Designing a minibinder against Roseburia ImmR

The site studied here on ImmR, an HTH-type transcriptional regulator from Roseburia, mixes positively charged arginines with polar and hydrophobic residues. A binder must fit this varied surface while compensating for the water it strips from polar groups. The 65-residue minibinder below and its variants are compared by computer, so every structure and outcome is calculated rather than measured.

Target sequence: MEADSLGKKIRRLRINNCLSQARLAEAVDVSTNYIGQIERGDRTPSLDTVIALCNALHASVDYVVSDDISTRDDEIMTDIRAQLVKLTPDEKQYFYHMIVSYIQLKEENARAQKKEP

Starting binder: SSEIYRLARSHGIEPRIAGGNIALGLAVRDGEEVFILIDSNGNEDILTEEEAAVLYRNFKRLLAQ

Backbone model:
Amino acid sequence: MEADSLGKKIRRLRINNCLSQARLAEAVDVSTNYIGQIERGDRTPSLDTVIALCNALHASVDYVVSDDISTRDDEIMTDIRAQLVKLTPDEKQYFYHMIVSYIQLKEENARAQKKEP
Amino acid sequence: SSEIYRLARSHGIEPRIAGGNIALGLAVRDGEEVFILIDSNGNEDILTEEEAAVLYRNFKRLLAQ
């Protein structure tokens, strides 16, 4: 798998948020053509523009500018964050407790395996 | 809305799902069946099959709320 470029990551995030190029351009106050140029890799945006894009797309700057091989994990976290904004605080707390419970079980199983003869 | 559906069809796009003044649909371009995201201004963005699948899933979540 090739490392994703900045433009490809922006395009993926935009599509995940159900936005047209024009709608994203409006959100960050740039032209639609400029979004297209960024996505194709024809233009390198300034850091200020990257930050604005990340805010509009609910993504971390680190994920978007990173070249490392762990980008799939960052994509999942970005998608999770985007889904979490759709929840009420009570719903978020519910899922937090579910995650903690799963981790506690996983840690307990790991300790049990260490104690095996 | 019905307005984005009519716009899509006027562009030769058969809409599959819509919301927020955009629609995802199927069209034939250069003899090939393609997925197109069209906005209320008539701008077309040709999507890969993978991109279209992601968009469709997310539209279904948004419309379910």

Each step mutates the template, meaning the best design so far, beginning with the starting binder. A mutation is carried forward only if it improves predicted binding.

Binder Leu47, in a loop, grazes target Arg11 and Ile15. Can L47E be made without losing binding?

Prediction: No, binding likely drops. The variant has no reliable modelled pose, and the leucine's faint contacts do not explain the loss.

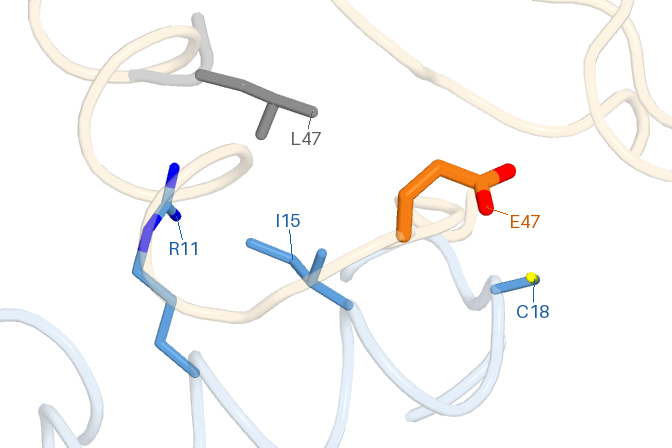
L47E overlaid on the template's pose near target Arg11, Ile15 and Cys18, with the old side chain gray, the new one orange and target residues blue. In every panel, a dashed line is a polar contact in that particular model; the text goes by what most predictions agree on, which may be fewer bonds.

Binder Asp45, on strand 4, forms salt bridges with target Arg11 and Arg14, close to the like charge of target Glu39. Is there a binding penalty from D45T?

Prediction: Yes, a penalty. No dependable bound arrangement emerges, probably because neutral threonine cannot replace the salt bridges.

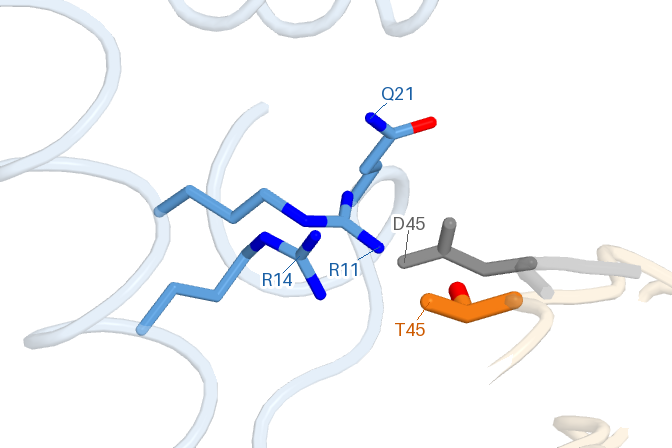
D45T overlaid on the template's pose, with target Arg11, Arg14 and Gln21.

D45G puts glycine in place of the same arginine-paired aspartate. Which binds more tightly, variant or template?

Prediction: The template does. The variant's placement is uncertain. Glycine removes the charge and may also loosen the strand.

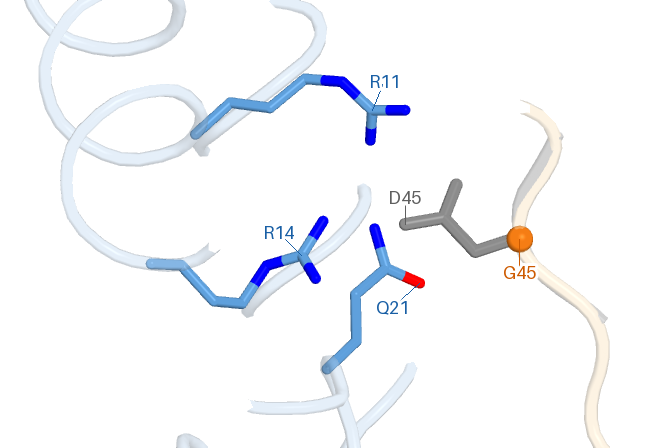
D45G overlaid on the template's pose, with target Arg11, Arg14 and Gln21.

The binder's terminal Gln65 rests against target Lys86. Is Q65K harmful or helpful?

Prediction: Neither, apparently. The new lysine finds no lasting partner, suggesting that the terminal contact is dispensable. Elsewhere, binder Asp39 gains a hydrogen bond to target Ser20 and binder Asp45 meets target Gln21, while binder Val54 leaves target Asn16.

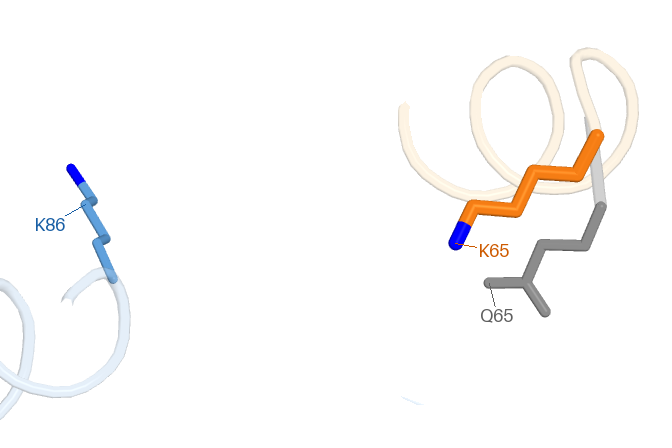
Q65K with target Lys86.

Binder Ile46, on strand 4, hydrogen-bonds through its backbone to target Arg11. Is the I46Y variant a stronger binder than the template?

Prediction: No, equivalent. The bond survives, as expected for an interaction that does not use the side chain, although binder Val54 loses contact with target Asn16.

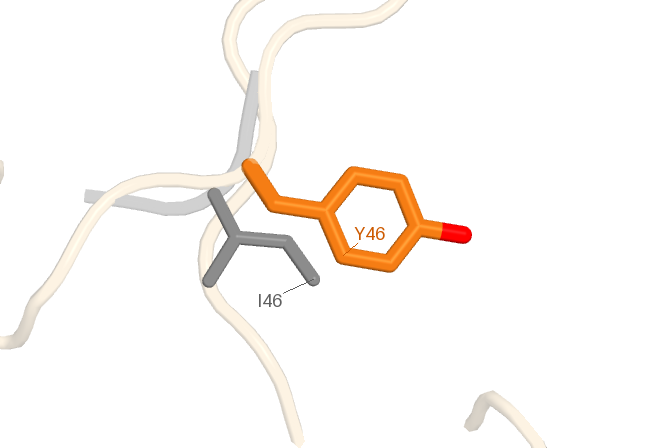
I46Y, with no target residue near enough to draw.

Binder Glu51, on helix 2, forms a salt bridge with target Arg11 and lies against target Ile15. How does E51Y affect binding?

Prediction: It probably underperforms the template. The complex cannot be modelled with confidence. Tyrosine gives up the negative charge, a plausible cause.

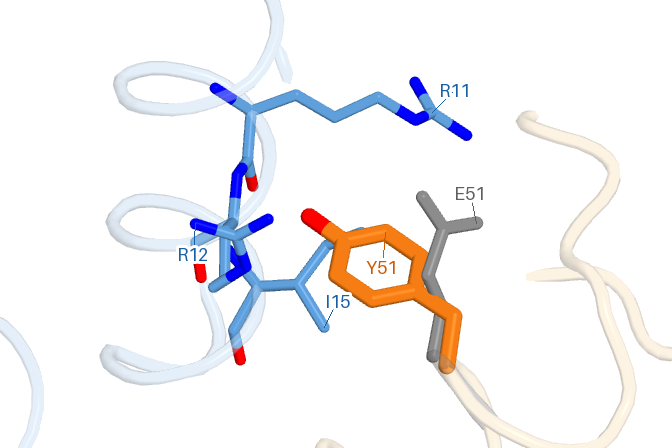
E51Y overlaid on the template's pose, with target Arg11, Arg12 and Ile15.

E51D places aspartate at the same position beside target Arg11 and Ile15. Can this swap be made without sacrificing binding?

Prediction: No, binding likely drops, again without a trustworthy pose. Aspartate keeps the charge but is one carbon shorter, so the position seems to need glutamate's reach as well.

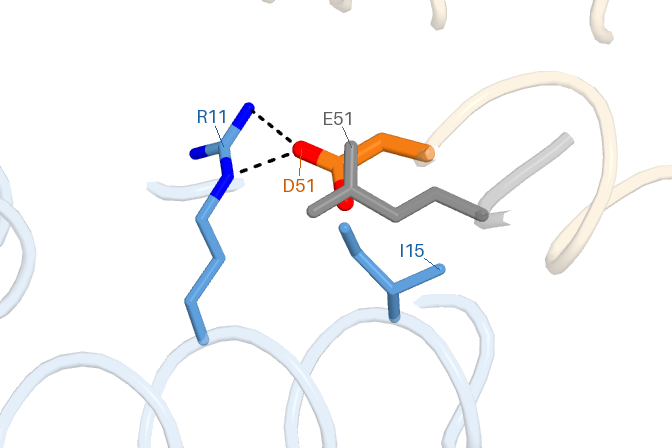
E51D with target Arg11 and Ile15.

Binder Arg61, on helix 2, only brushes target Gln83. Does R61I carry a binding penalty?

Prediction: None, and no bonus either. Isoleucine makes no persistent target contact, and there is apparently little here to lose.

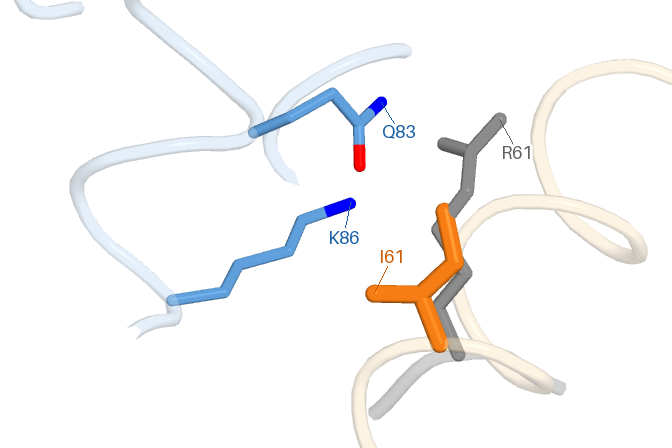
R61I with target Gln83 and Lys86.

Binder Leu62, also on helix 2, sits against target Cys18. Which holds the target more tightly, L62W or the template?

Prediction: Neither; they look equivalent. Tryptophan only skims the cysteine, so its extra bulk seems to go unused.

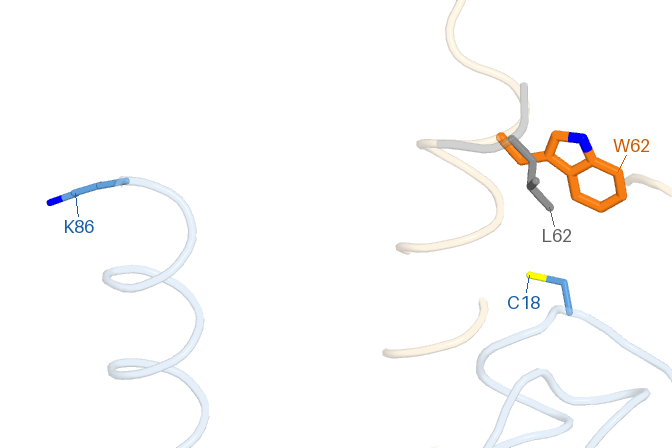
L62W with target Cys18 and Lys86.

Binder Leu37, on strand 3, lightly touches target Arg14, Leu19 and Ser20. Does L37T help or harm?

Prediction: Neither, apparently. Threonine has no stable target contact. Binder Ile22 now meets target Ser20 while binder Leu62 leaves target Cys18, shifts that may offset each other.

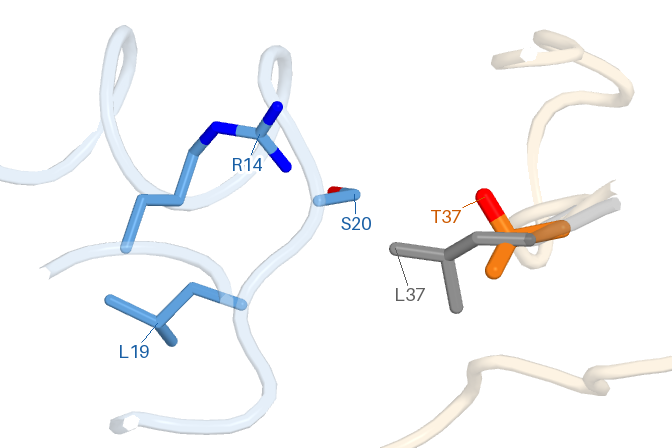
L37T with target Arg14, Leu19 and Ser20.

D45P substitutes proline for the binder aspartate that bridges target Arg11 and Arg14. Is this variant stronger than the template?

Prediction: No, weaker, with no well-defined pose. Like threonine and glycine, proline lacks the charge, and its ring may also distort the strand.

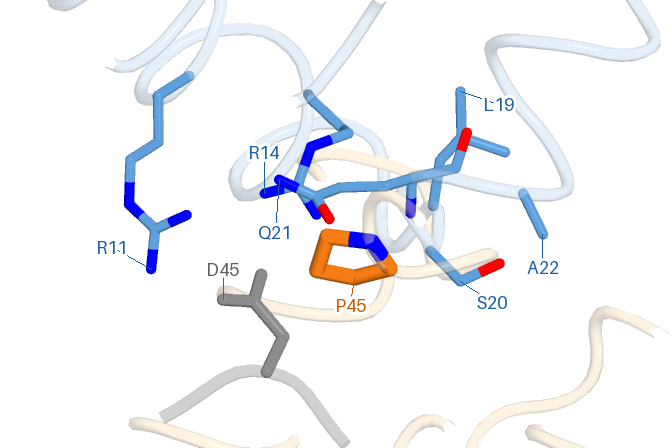
D45P overlaid on the template's pose, with target Arg11, Arg14, Leu19, Ser20, Gln21 and Ala22.

L62R puts arginine in place of the helix 2 leucine that contacts target Cys18. How does the variant fare?

Prediction: It probably outperforms the template, and so replaces it. Binder Arg62 keeps the cysteine contact and adds a hydrogen bond to the backbone of target Asn17. The likely advantage is a hydrocarbon stem that packs like leucine, ending in a polar group that makes a bond seen with neither leucine nor tryptophan.

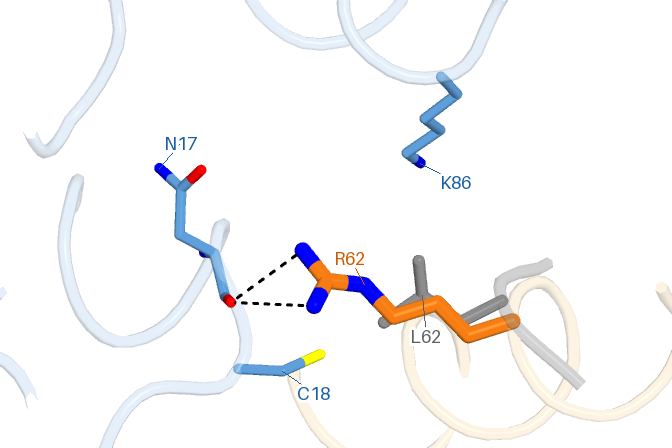
L62R with target Asn17, Cys18 and Lys86.

Binder Asn21 lies in a loop with no consistent target contact. Can N21D be added without losing binding?

Prediction: Yes, binding should improve. Binder Asp21 forms a salt bridge with target Arg23. Aspartate and asparagine are nearly the same shape, which points to charge as the cause. The template becomes L62R+N21D.

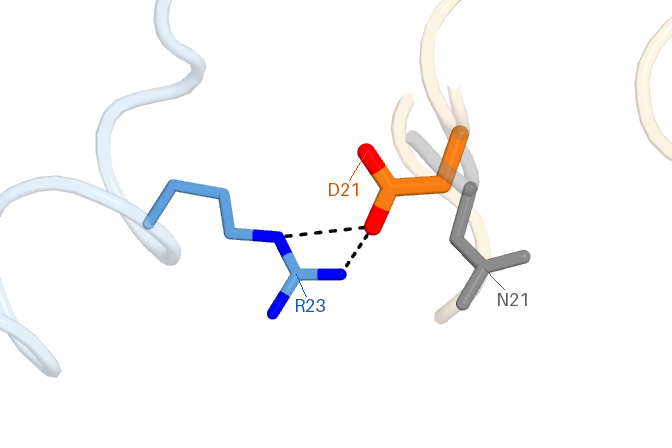
N21D with target Arg23.

Binder Asp45 still pairs with target Arg11 and Arg14, near target Glu39. Is there any penalty from D45E?

Prediction: None, and no bonus either, so aspartate stays. Glutamate keeps the salt bridges and the nearby like charge, and also touches target Gln21. Binder Asp21 and Leu37 gain packing against target Arg23 and Ser20, respectively. Charge seems to matter more than length here.

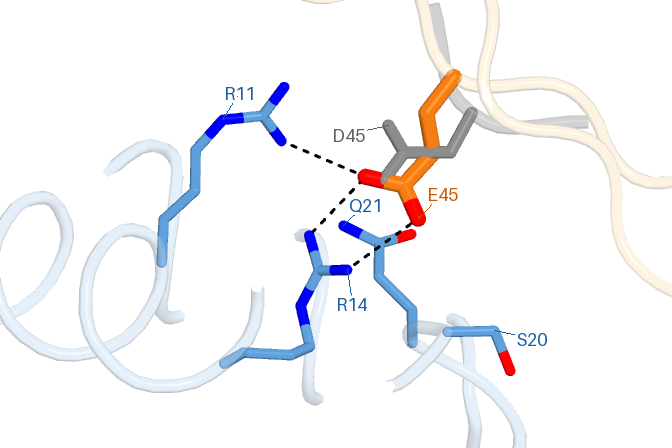
D45E with target Arg11, Arg14, Ser20 and Gln21.

Binder Phe59, on helix 2, rests on target Cys18. Which binds more tightly, F59M or the template?

Prediction: The F59M variant, by a large margin. Methionine keeps the cysteine contact, and binder Leu37 settles against target Ser20. A flexible chain may fit better than a rigid ring, though the contacts alone do not explain so large a gain. The template becomes L62R+N21D+F59M.

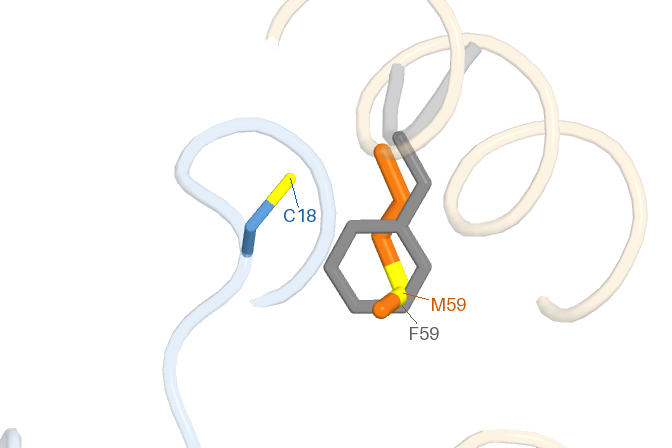
F59M with target Cys18.

The binder's loop residue Asp21 forms a salt bridge with target Arg23. Is D21S harmful or helpful?

Prediction: Harmful, apparently. Serine scarcely reaches the arginine. Both neutral residues seen here, serine and asparagine, trail aspartate, which supports a role for the charge.

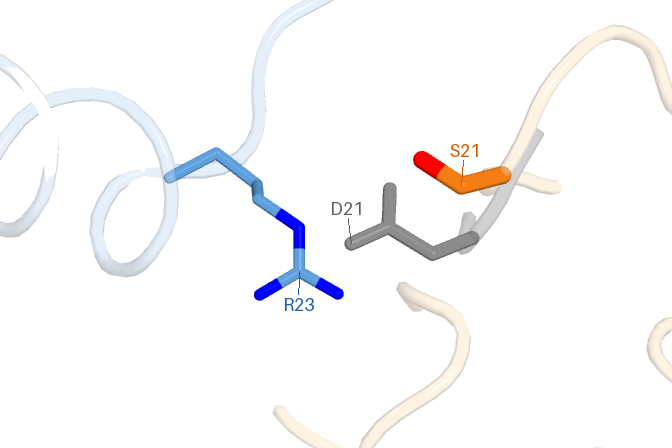
D21S with target Arg23.

D45Y puts tyrosine where binder strand 4 pairs with target Arg11 and Arg14. Is the variant a stronger binder than the template?

Prediction: No, far weaker, and it cannot be placed reliably on the target. Losing the charge is the likely cause, perhaps compounded by crowding from the ring.

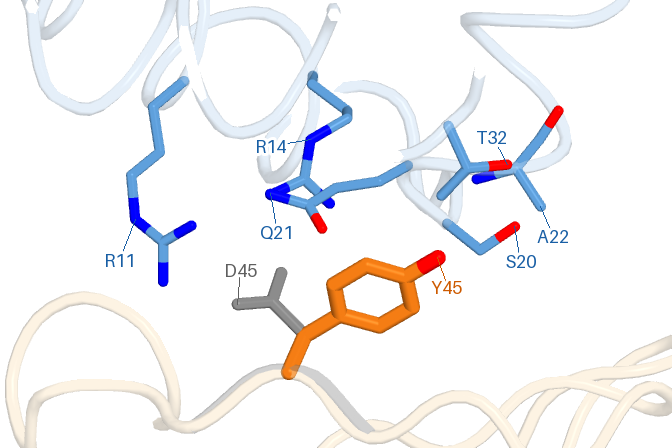
D45Y overlaid on the template's pose, with target Arg11, Arg14, Ser20, Gln21, Ala22 and Thr32.

The best design in the series is L62R+N21D+F59M. Its predicted binding is far better than that of the starting binder, and its interface is modelled with confidence.

Final binder: SSEIYRLARSHGIEPRIAGGDIALGLAVRDGEEVFILIDSNGNEDILTEEEAAVLYRNMKRRLAQ

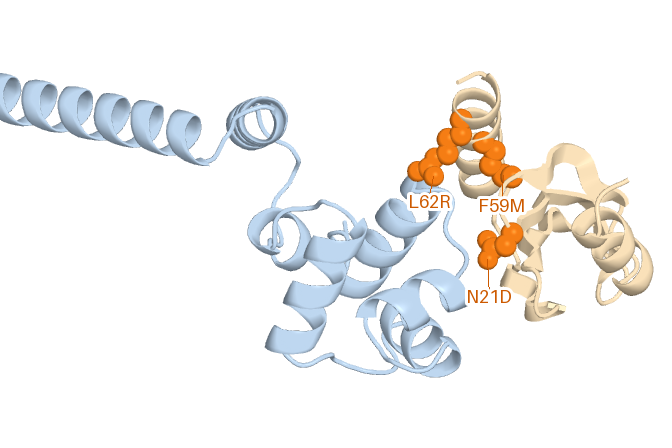
The final complex, with the target pale blue, the binder pale orange and the L62R+N21D+F59M side chains as orange spheres.

The predictions favor a binder that meets the target's arginines with acids. Binder position 45 takes aspartate or glutamate to bridge target Arg11 and Arg14. Binder position 51 prefers glutamate, which reaches target Arg11 and lies against target Ile15, and binder position 21 prefers aspartate opposite target Arg23.

Around target Cys18, they favor methionine at binder position 59 and arginine at 62, the latter also bonding to the backbone of target Asn17. In the final model, binder Ile22 and Leu55 add packing on that cysteine, binder Val54 covers target Ile15 and Asn16, and binder Asn58 bonds to the backbone of target Asn16, although no step tests these binder positions.

The substitutions tried at binder positions 37, 46, 61 and 65 leave predicted binding about the same, as does tryptophan in place of leucine at 62. The changes to avoid, according to the predictions, are neutral residues at binder positions 21, 45 and 51, a shorter acid at 51, and glutamate at 47.